Substitutions in a helical minibinder against Leptospirillum endoribonuclease L-PSP

The surface that this minibinder covers on endoribonuclease L-PSP from Leptospirillum consists of one exposed face of a helix, the loop that follows it, and neighbouring loops, including a glycine-rich stretch near the N-terminus. The binder has 71 residues and meets this surface with its first and third helices. All structures described here are computational predictions, and each outcome is calculated from the modelled interface rather than measured.

Target sequence: MNSDHQGAGFPKPVGPYSIFREAEGWIFLSGQIGLDPSTGKIVEGGVEAETRRILSNMEGIFLQAGIGWENCLKMTIYLVDMQDFEKVNEVYGRTLREPFPARSTVGVSALPKGARIEMEAIARKPAP

Starting binder sequence: GPMTFLEEFRALLLELIRDIQTGKGTVAQVRRLQRIARRLYKEADPDAKSVIKVAQRQLRKLLRQARRRAQ

Computed backbone of the complex, before any changes:
Amino acid sequence: MNSDHQGAGFPKPVGPYSIFREAEGWIFLSGQIGLDPSTGKIVEGGVEAETRRILSNMEGIFLQAGIGWENCLKMTIYLVDMQDFEKVNEVYGRTLREPFPARSTVGVSALPKGARIEMEAIARKPAP
Amino acid sequence: GPMTFLEEFRALLLELIRDIQTGKGTVAQVRRLQRIARRLYKEADPDAKSVIKVAQRQLRKLLRQARRRAQ
Repeated sequence: MNSDHQGAGFPKPVGPYSIFREAEGWIFLSGQIGLDPSTGKIVEGGVEAETRRILSNMEGIFLQAGIGWENCLKMTIYLVDMQDFEKVNEVYGRTLREPFPARSTVGVSALPKGARIEMEAIARKPAP
Repeated sequence: GPMTFLEEFRALLLELIRDIQTGKGTVAQVRRLQRIARRLYKEADPDAKSVIKVAQRQLRKLLRQARRRAQ
């Protein structure tokens, strides 16, 4: 296999943090921005494209952890421009299914690498 | 609406992960999902390809686990 398989379909950390940590069945994801796992750059296409990329990256991280969207309990969404909320909701709603995680959406002044959106998640593995 | 093939594949994979962890999964079941993943990968868009790559890594791990139990 070539070296791009080491990224496992989601970006590698670019600093002193883990992509996710697990303890006692709890899974905590680092904040995800719309990075193409193969290039490490923010995808083109604005907030909609960034949202799709984040959700697919998170899906890969969940799968690596052995869980799915139904195990996500909390989602936090950070937006540079709250006018993007409806666009984000549309993409989000097409990707996730009930039961939806509890969710907060907040405005921020800036995000890393000029991202327009960042998401982080808390999940719980099902009991064996 | 009906689940897509990718959604159905993910559900099967998560079930197989649980089965392997509890001693129930088989080499044959892992091999079947590997074949499905290969077919899905060929038709997948870039976002889906990323997820399927993760699935393929998980399936390789599960194959090793299932083989150890078959010995």

In the starting model, the binder's third helix sets V54 among target G9, F10, G60, L63 and Q64, with binder V51 and Q58 on either side. From the first helix, L13 and L14 cover target L63, while E7 and R10 form salt bridges with target R97 and E59, respectively. Each variant is compared with its parent, the best design up to that point, and its substitutions are carried forward only if it improves on that parent.

The variant R10A/S50T is predicted to be damaging. Alanine cannot replace the salt bridge to target E59, and threonine adds a methyl group where binder S50 lies against target G9 and hydrogen-bonds to target R53. The variant cannot be placed reliably on the target, and either change could be responsible.

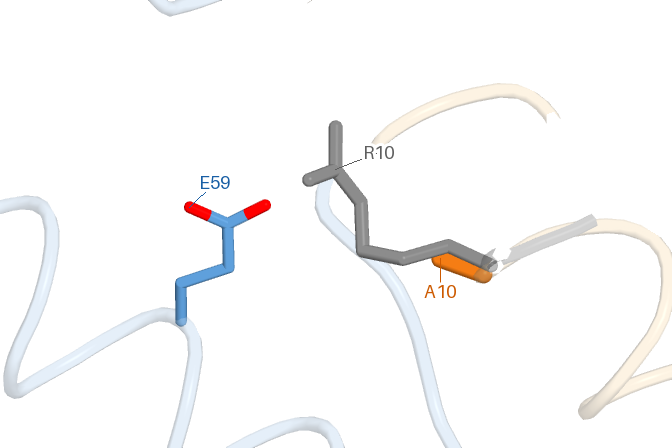
R10A is shown near target E59, with the variant laid onto the parent's pose, the old side chain in gray, the new one in orange and the target in blue. Here and below, any dashes link polar atoms that lie close in one sampled model; the text goes by what most predictions agree on, which may be fewer bonds.

For R57P, the prediction is damaging. Binder R57 rests against target A8 in the parent, whereas the variant has no dependable placement. Proline lacks the amide hydrogen that a helix needs and probably distorts the third helix close to V54.

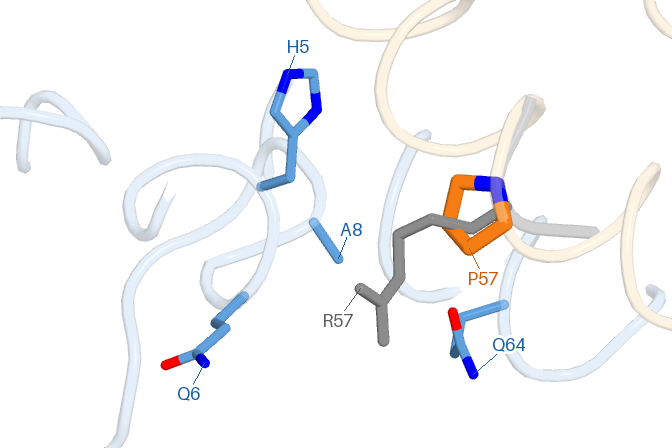
R57P is laid onto the parent's pose beside target H5, Q6, A8 and Q64.

The binder substitutions D47L/K49A/L63G are predicted to be advantageous. In the third helix, D47 forms a salt bridge with target R53 and touches target S56. Leucine gives up the charge pair but lies along target R52, R53 and S56, and its backbone hydrogen-bonds to S56. The aliphatic stems of arginines can make a good surface for a nonpolar side chain. Binder positions 49 and 63 have no persistent target contact before or after, so L47 is a plausible contributor, although it is not tested alone. All three substitutions pass into the new parent.

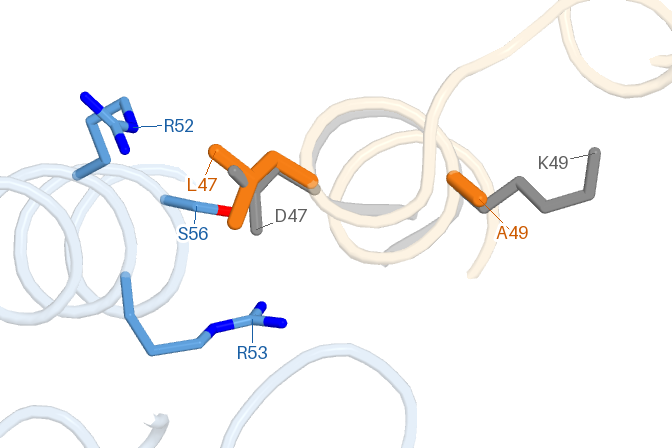
D47L and K49A are shown with target R52, R53 and S56.

L47F/A55S is predicted to be severely damaging, and no trustworthy complex emerges. A rigid aromatic ring may fit poorly where leucine follows target R52, R53 and S56. Serine also brings a hydroxyl to a third-helix position that grazes the nonpolar target L63, and the two effects cannot be separated.

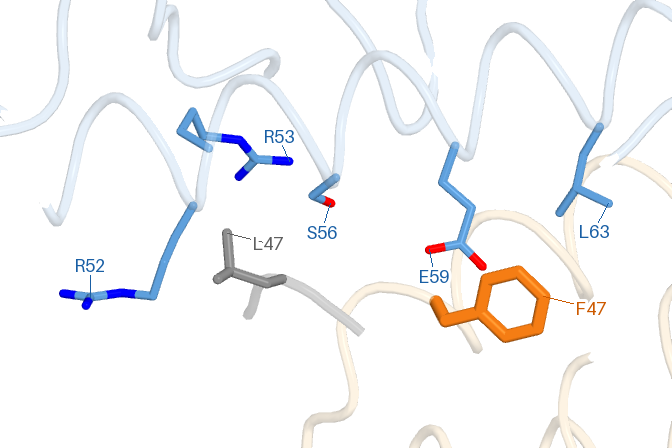
L47F is overlaid on the parent's pose near target R52, R53, S56, E59 and L63.

Combining L14M/R64V is predicted to be damaging. Binder L14 sits against target L63, G66 and I67, a fit that the more flexible methionine may not reproduce. Binder R64 makes no lasting target contact, but valine is less suited to a helix. The variant's placement is too uncertain to decide between these explanations.

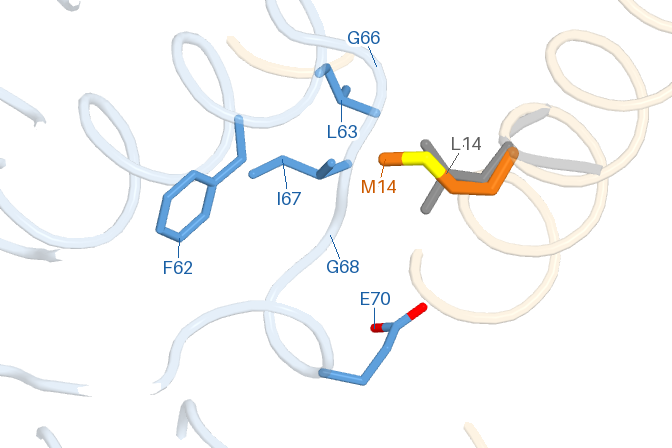
L14M is laid onto the parent's pose among target residues including L63, G66 and I67.

R57Q is predicted to be tolerated, with essentially no change, and is not retained. In this parent, binder R57 hydrogen-bonds to target Q64 and the backbone of target A8, while glutamine only brushes Q64. Those bonds therefore appear dispensable, which suggests that proline's harm at this position comes from its effect on the helix.

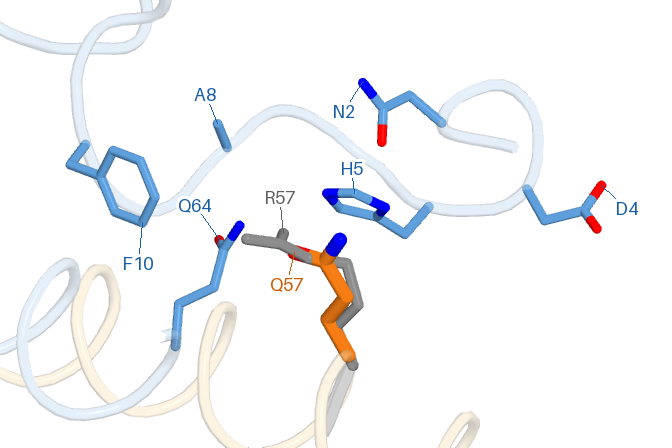
R57Q appears with target residues including A8, F10 and Q64.

With R10Y/R57L, the predicted effect is damaging and the binding mode is unresolved. Binder R10 lies against target E59 and L63 and forms salt bridges with target E59 and E70, which neutral tyrosine cannot do. Leucine at binder position 57 cannot supply the hydrogen bonds to target A8 and Q64. The tolerance of R57Q points toward the lost charge at position 10, although leucine need not behave like glutamine.

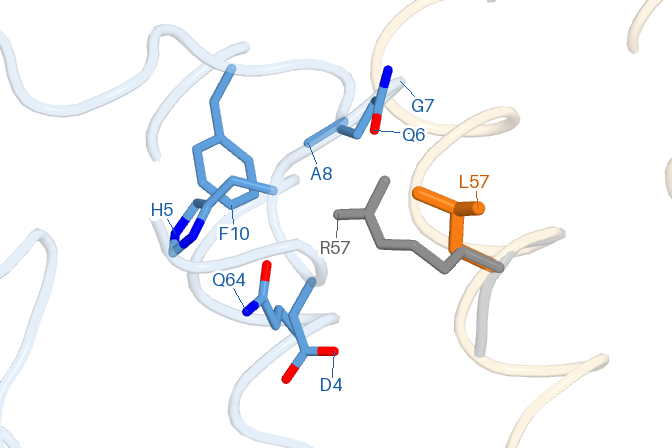
R57L is shown beside target residues including G7, A8, F10 and Q64.

The single substitution P46E is predicted to be strongly damaging. Binder P46, at the beginning of the third helix, has only a glancing contact with target R53, and the glutamate variant finds no convincing position. The contacts do not explain so large a loss, though proline may help define where the helix starts.

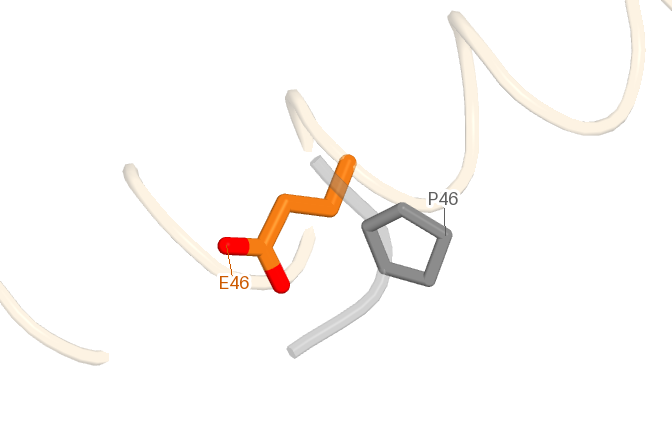
P46E is shown with no target residue close enough to be drawn.

R64N is predicted to be highly damaging, leaving the binder without a reliable placement. Binder R64 has no stable target contact, so the interface offers no direct explanation. Asparagine is a poor helix former and may destabilize the third helix.

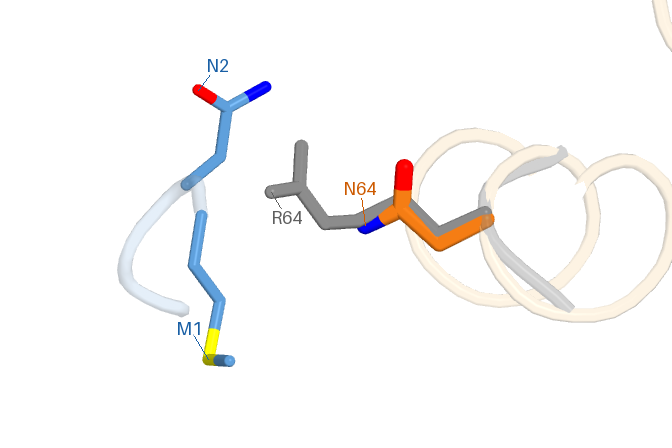
R64N is overlaid on the parent's pose with target M1 and N2.

For L14P, the prediction is severely damaging. The leucine that covers target L63, G66 and I67 is removed, and no credible complex is obtained. Proline probably both reduces the nonpolar contact and disrupts the first helix.

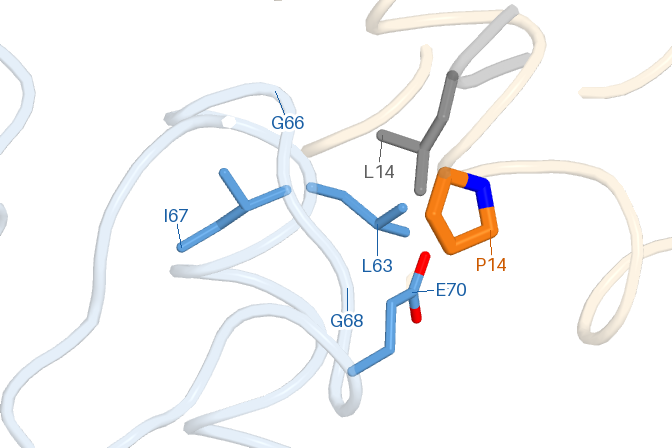
L14P is shown with target L63, G66, I67, G68 and E70.

The variant I17H/R60N/R64S is predicted to be damaging. In the first helix, histidine meets target G66 more fully than I17 does, while binder positions 60 and 64 remain without steady target contacts. However, the hydrogen bond from binder R57 to target Q64 disappears. Replacing two arginines with weaker helix formers may loosen the third helix, although no substitution is isolated.

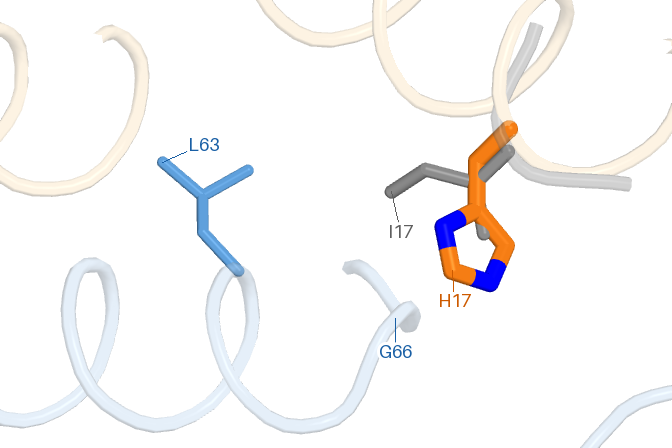
I17H appears beside target L63 and G66.

R10Q/R57N/Q58I is predicted to be strongly damaging, with no well-defined complex. Glutamine removes the charge that pairs with target E59 and E70, and asparagine shortens the side chain reaching target A8 and Q64. Binder Q58 lies against target L63 and Q64 and hydrogen-bonds to the L63 backbone, a bond that an isoleucine side chain cannot make. Any of these losses may contribute.

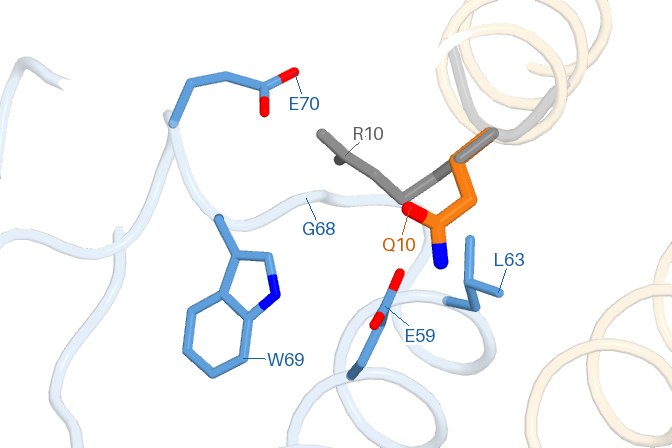
R10Q is laid onto the parent's pose near target residues including E59, L63 and E70.

The predicted effect of R10Y/V51F/Q58I is severely damaging, and its placement is uncertain. Besides removing the polar groups of binder R10 and Q58, it puts a large ring where binder V51 fits against target S56 and E59. Crowding between the helices is plausible but cannot be distinguished from the other changes.

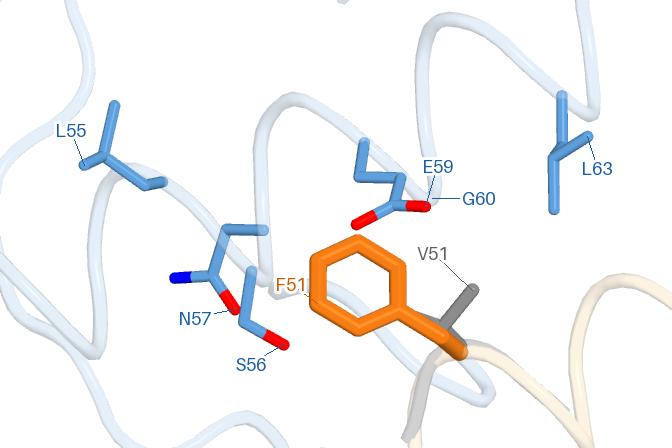
V51F is overlaid on the parent's pose with target residues including S56, E59, G60 and L63.

K53I is predicted to be advantageous and joins the parent. Binder K53 has no consistent target contact, whereas isoleucine reaches from the third helix to target G9. Glycine leaves its backbone accessible, and a compact nonpolar side chain probably covers it better than a mobile, charged lysine.

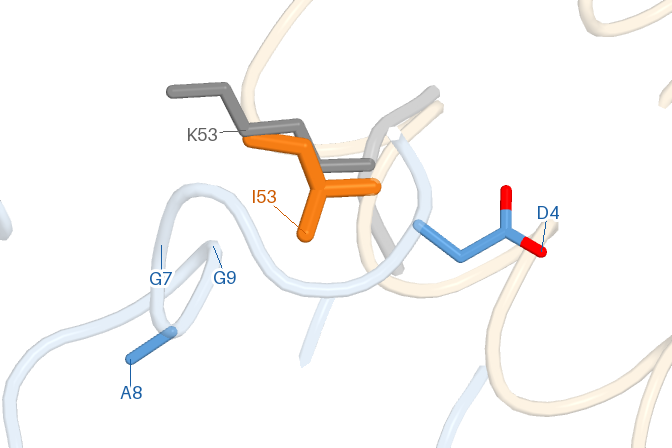
K53I is shown with target D4, G7, A8 and G9.

V54L is predicted to be highly damaging. Binder V54 nestles among target G9, F10, G60, L63 and Q64, where the two glycines appear to leave a shallow hollow. The leucine variant cannot be positioned with confidence, suggesting that its longer side chain does not fit.

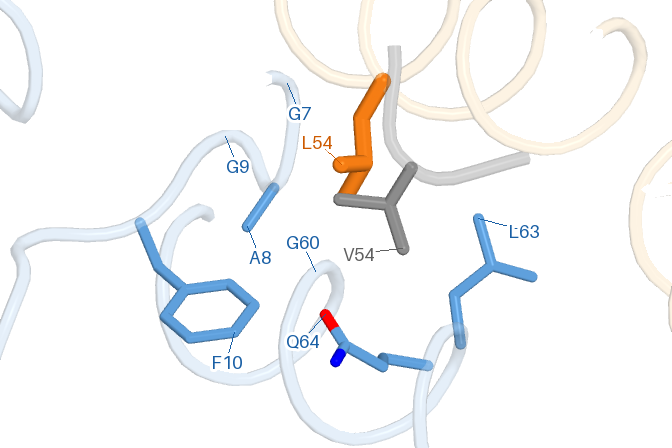
V54L appears among target residues including G9, F10, G60, L63 and Q64.

For V54I, the prediction is strongly damaging as well. Isoleucine keeps valine's branching and touches the same target residues, so the identity of the contacts does not explain the loss. Together with V54L, it suggests that even one extra carbon is too much for this site.

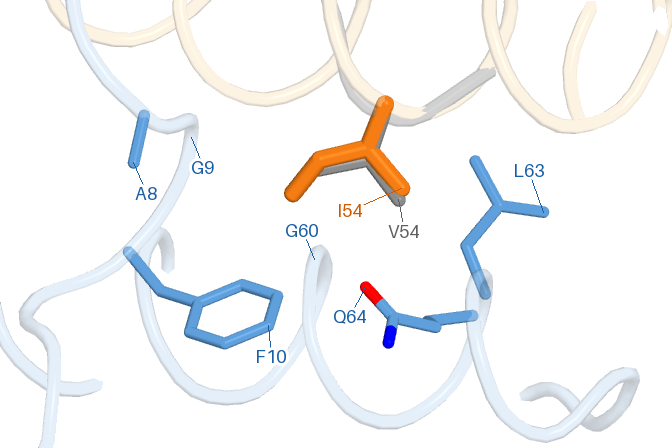
V54I is shown with target A8, G9, F10, G60, L63 and Q64.

G1R/E8Q is predicted to be advantageous, and both substitutions are carried forward. At the binder's N-terminus, glycine only skims target R97. Arginine lies against R97, bonds to it through its own backbone, and hydrogen-bonds to the backbone of target R94 and T95, which may outweigh the proximity of two positive charges. Binder position 8 has no regular target contact in either form, though removing its charge could also matter.

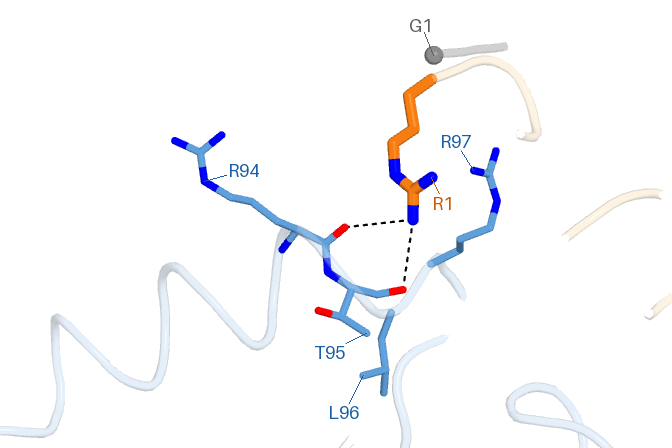
G1R is shown beside target R94, T95, L96 and R97.

R57P, made in this parent, is predicted to be severely damaging. Binder R57 here hydrogen-bonds to target Q64 and the backbone of target G7 and A8, and the variant has no settled binding mode. A distorted third helix again seems the likeliest cause.

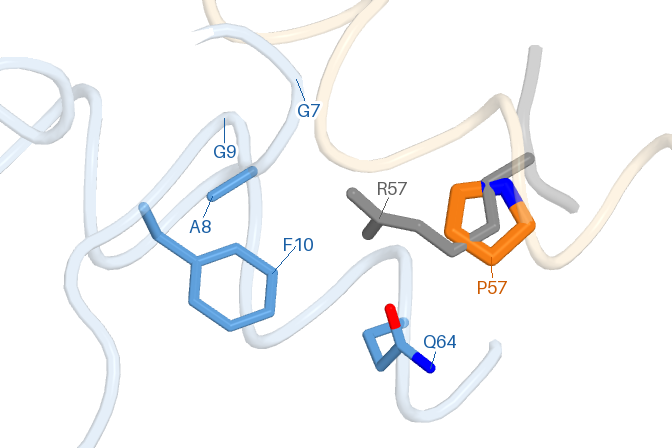
R57P is laid onto the parent's pose with target G7, A8, G9, F10 and Q64.

D19H is predicted to be advantageous and is retained. Neither residue at this first-helix position holds a contact with the target, but the binder shifts. Binder R1 loses its hydrogen bonds to target R94, T95 and R97, while binder R10 gains one to the R94 backbone and settles against R97 despite their like charges. The benefit appears indirect, and the contacts do not show why histidine prompts the move.

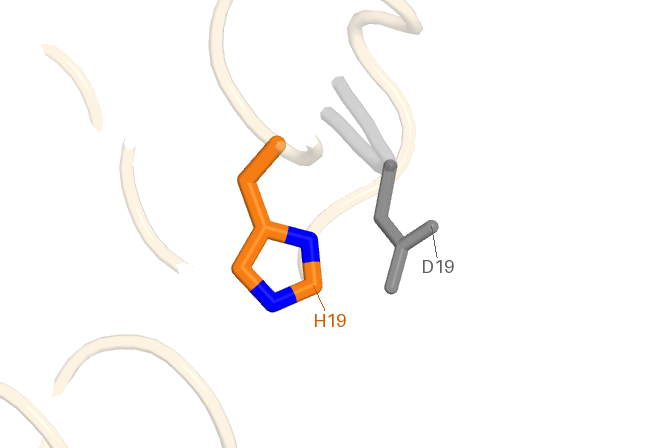
D19H is shown with the old binder laid onto the new pose and no target residue close enough to be drawn.

The best design overall carries G1R/E8Q/D19H/D47L/K49A/K53I/L63G. It is predicted to be far better than the starting binder, and its interface is modelled with confidence.

Final binder sequence: RPMTFLEQFRALLLELIRHIQTGKGTVAQVRRLQRIARRLYKEADPLAASVIIVAQRQLRKLGRQARRRAQ

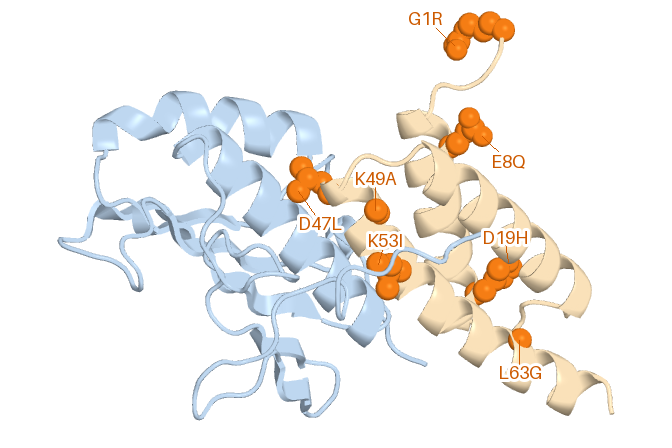
The whole final complex is shown with the target in pale blue, the binder in pale orange and the side chains that differ from the start as orange spheres.

The predictions favor an interface built around the binder's third helix, with valine at position 54 fitted among target G9, F10, G60, L63 and Q64. On one side, the small binder residues S50 and V51 lie close to the target, and L47 follows target R52, R53 and S56. On the other, binder Q58 and R57 offer hydrogen bonds to the target backbone, although glutamine also serves at 57. Isoleucine is favored over lysine at binder position 53, even though its contact with target G9 is not evident in the final pose.

From the first helix, the final model favors nonpolar side chains, with L13 on target E59, L16 and I17 on target L63, and I20 on target G66. Polar residues flank them, as binder Q21 bonds to target N71 and the G66 backbone, and binder R10 to the backbone of target R94. Every variant replacing R10 fares worse, though always with other substitutions present. The predictions argue against enlarging binder V54, placing proline within the contacting helices, or assuming that binder P46 and R64 are free to change because they make little contact. Less certainly, they also disfavor aromatic rings at binder positions 47 and 51.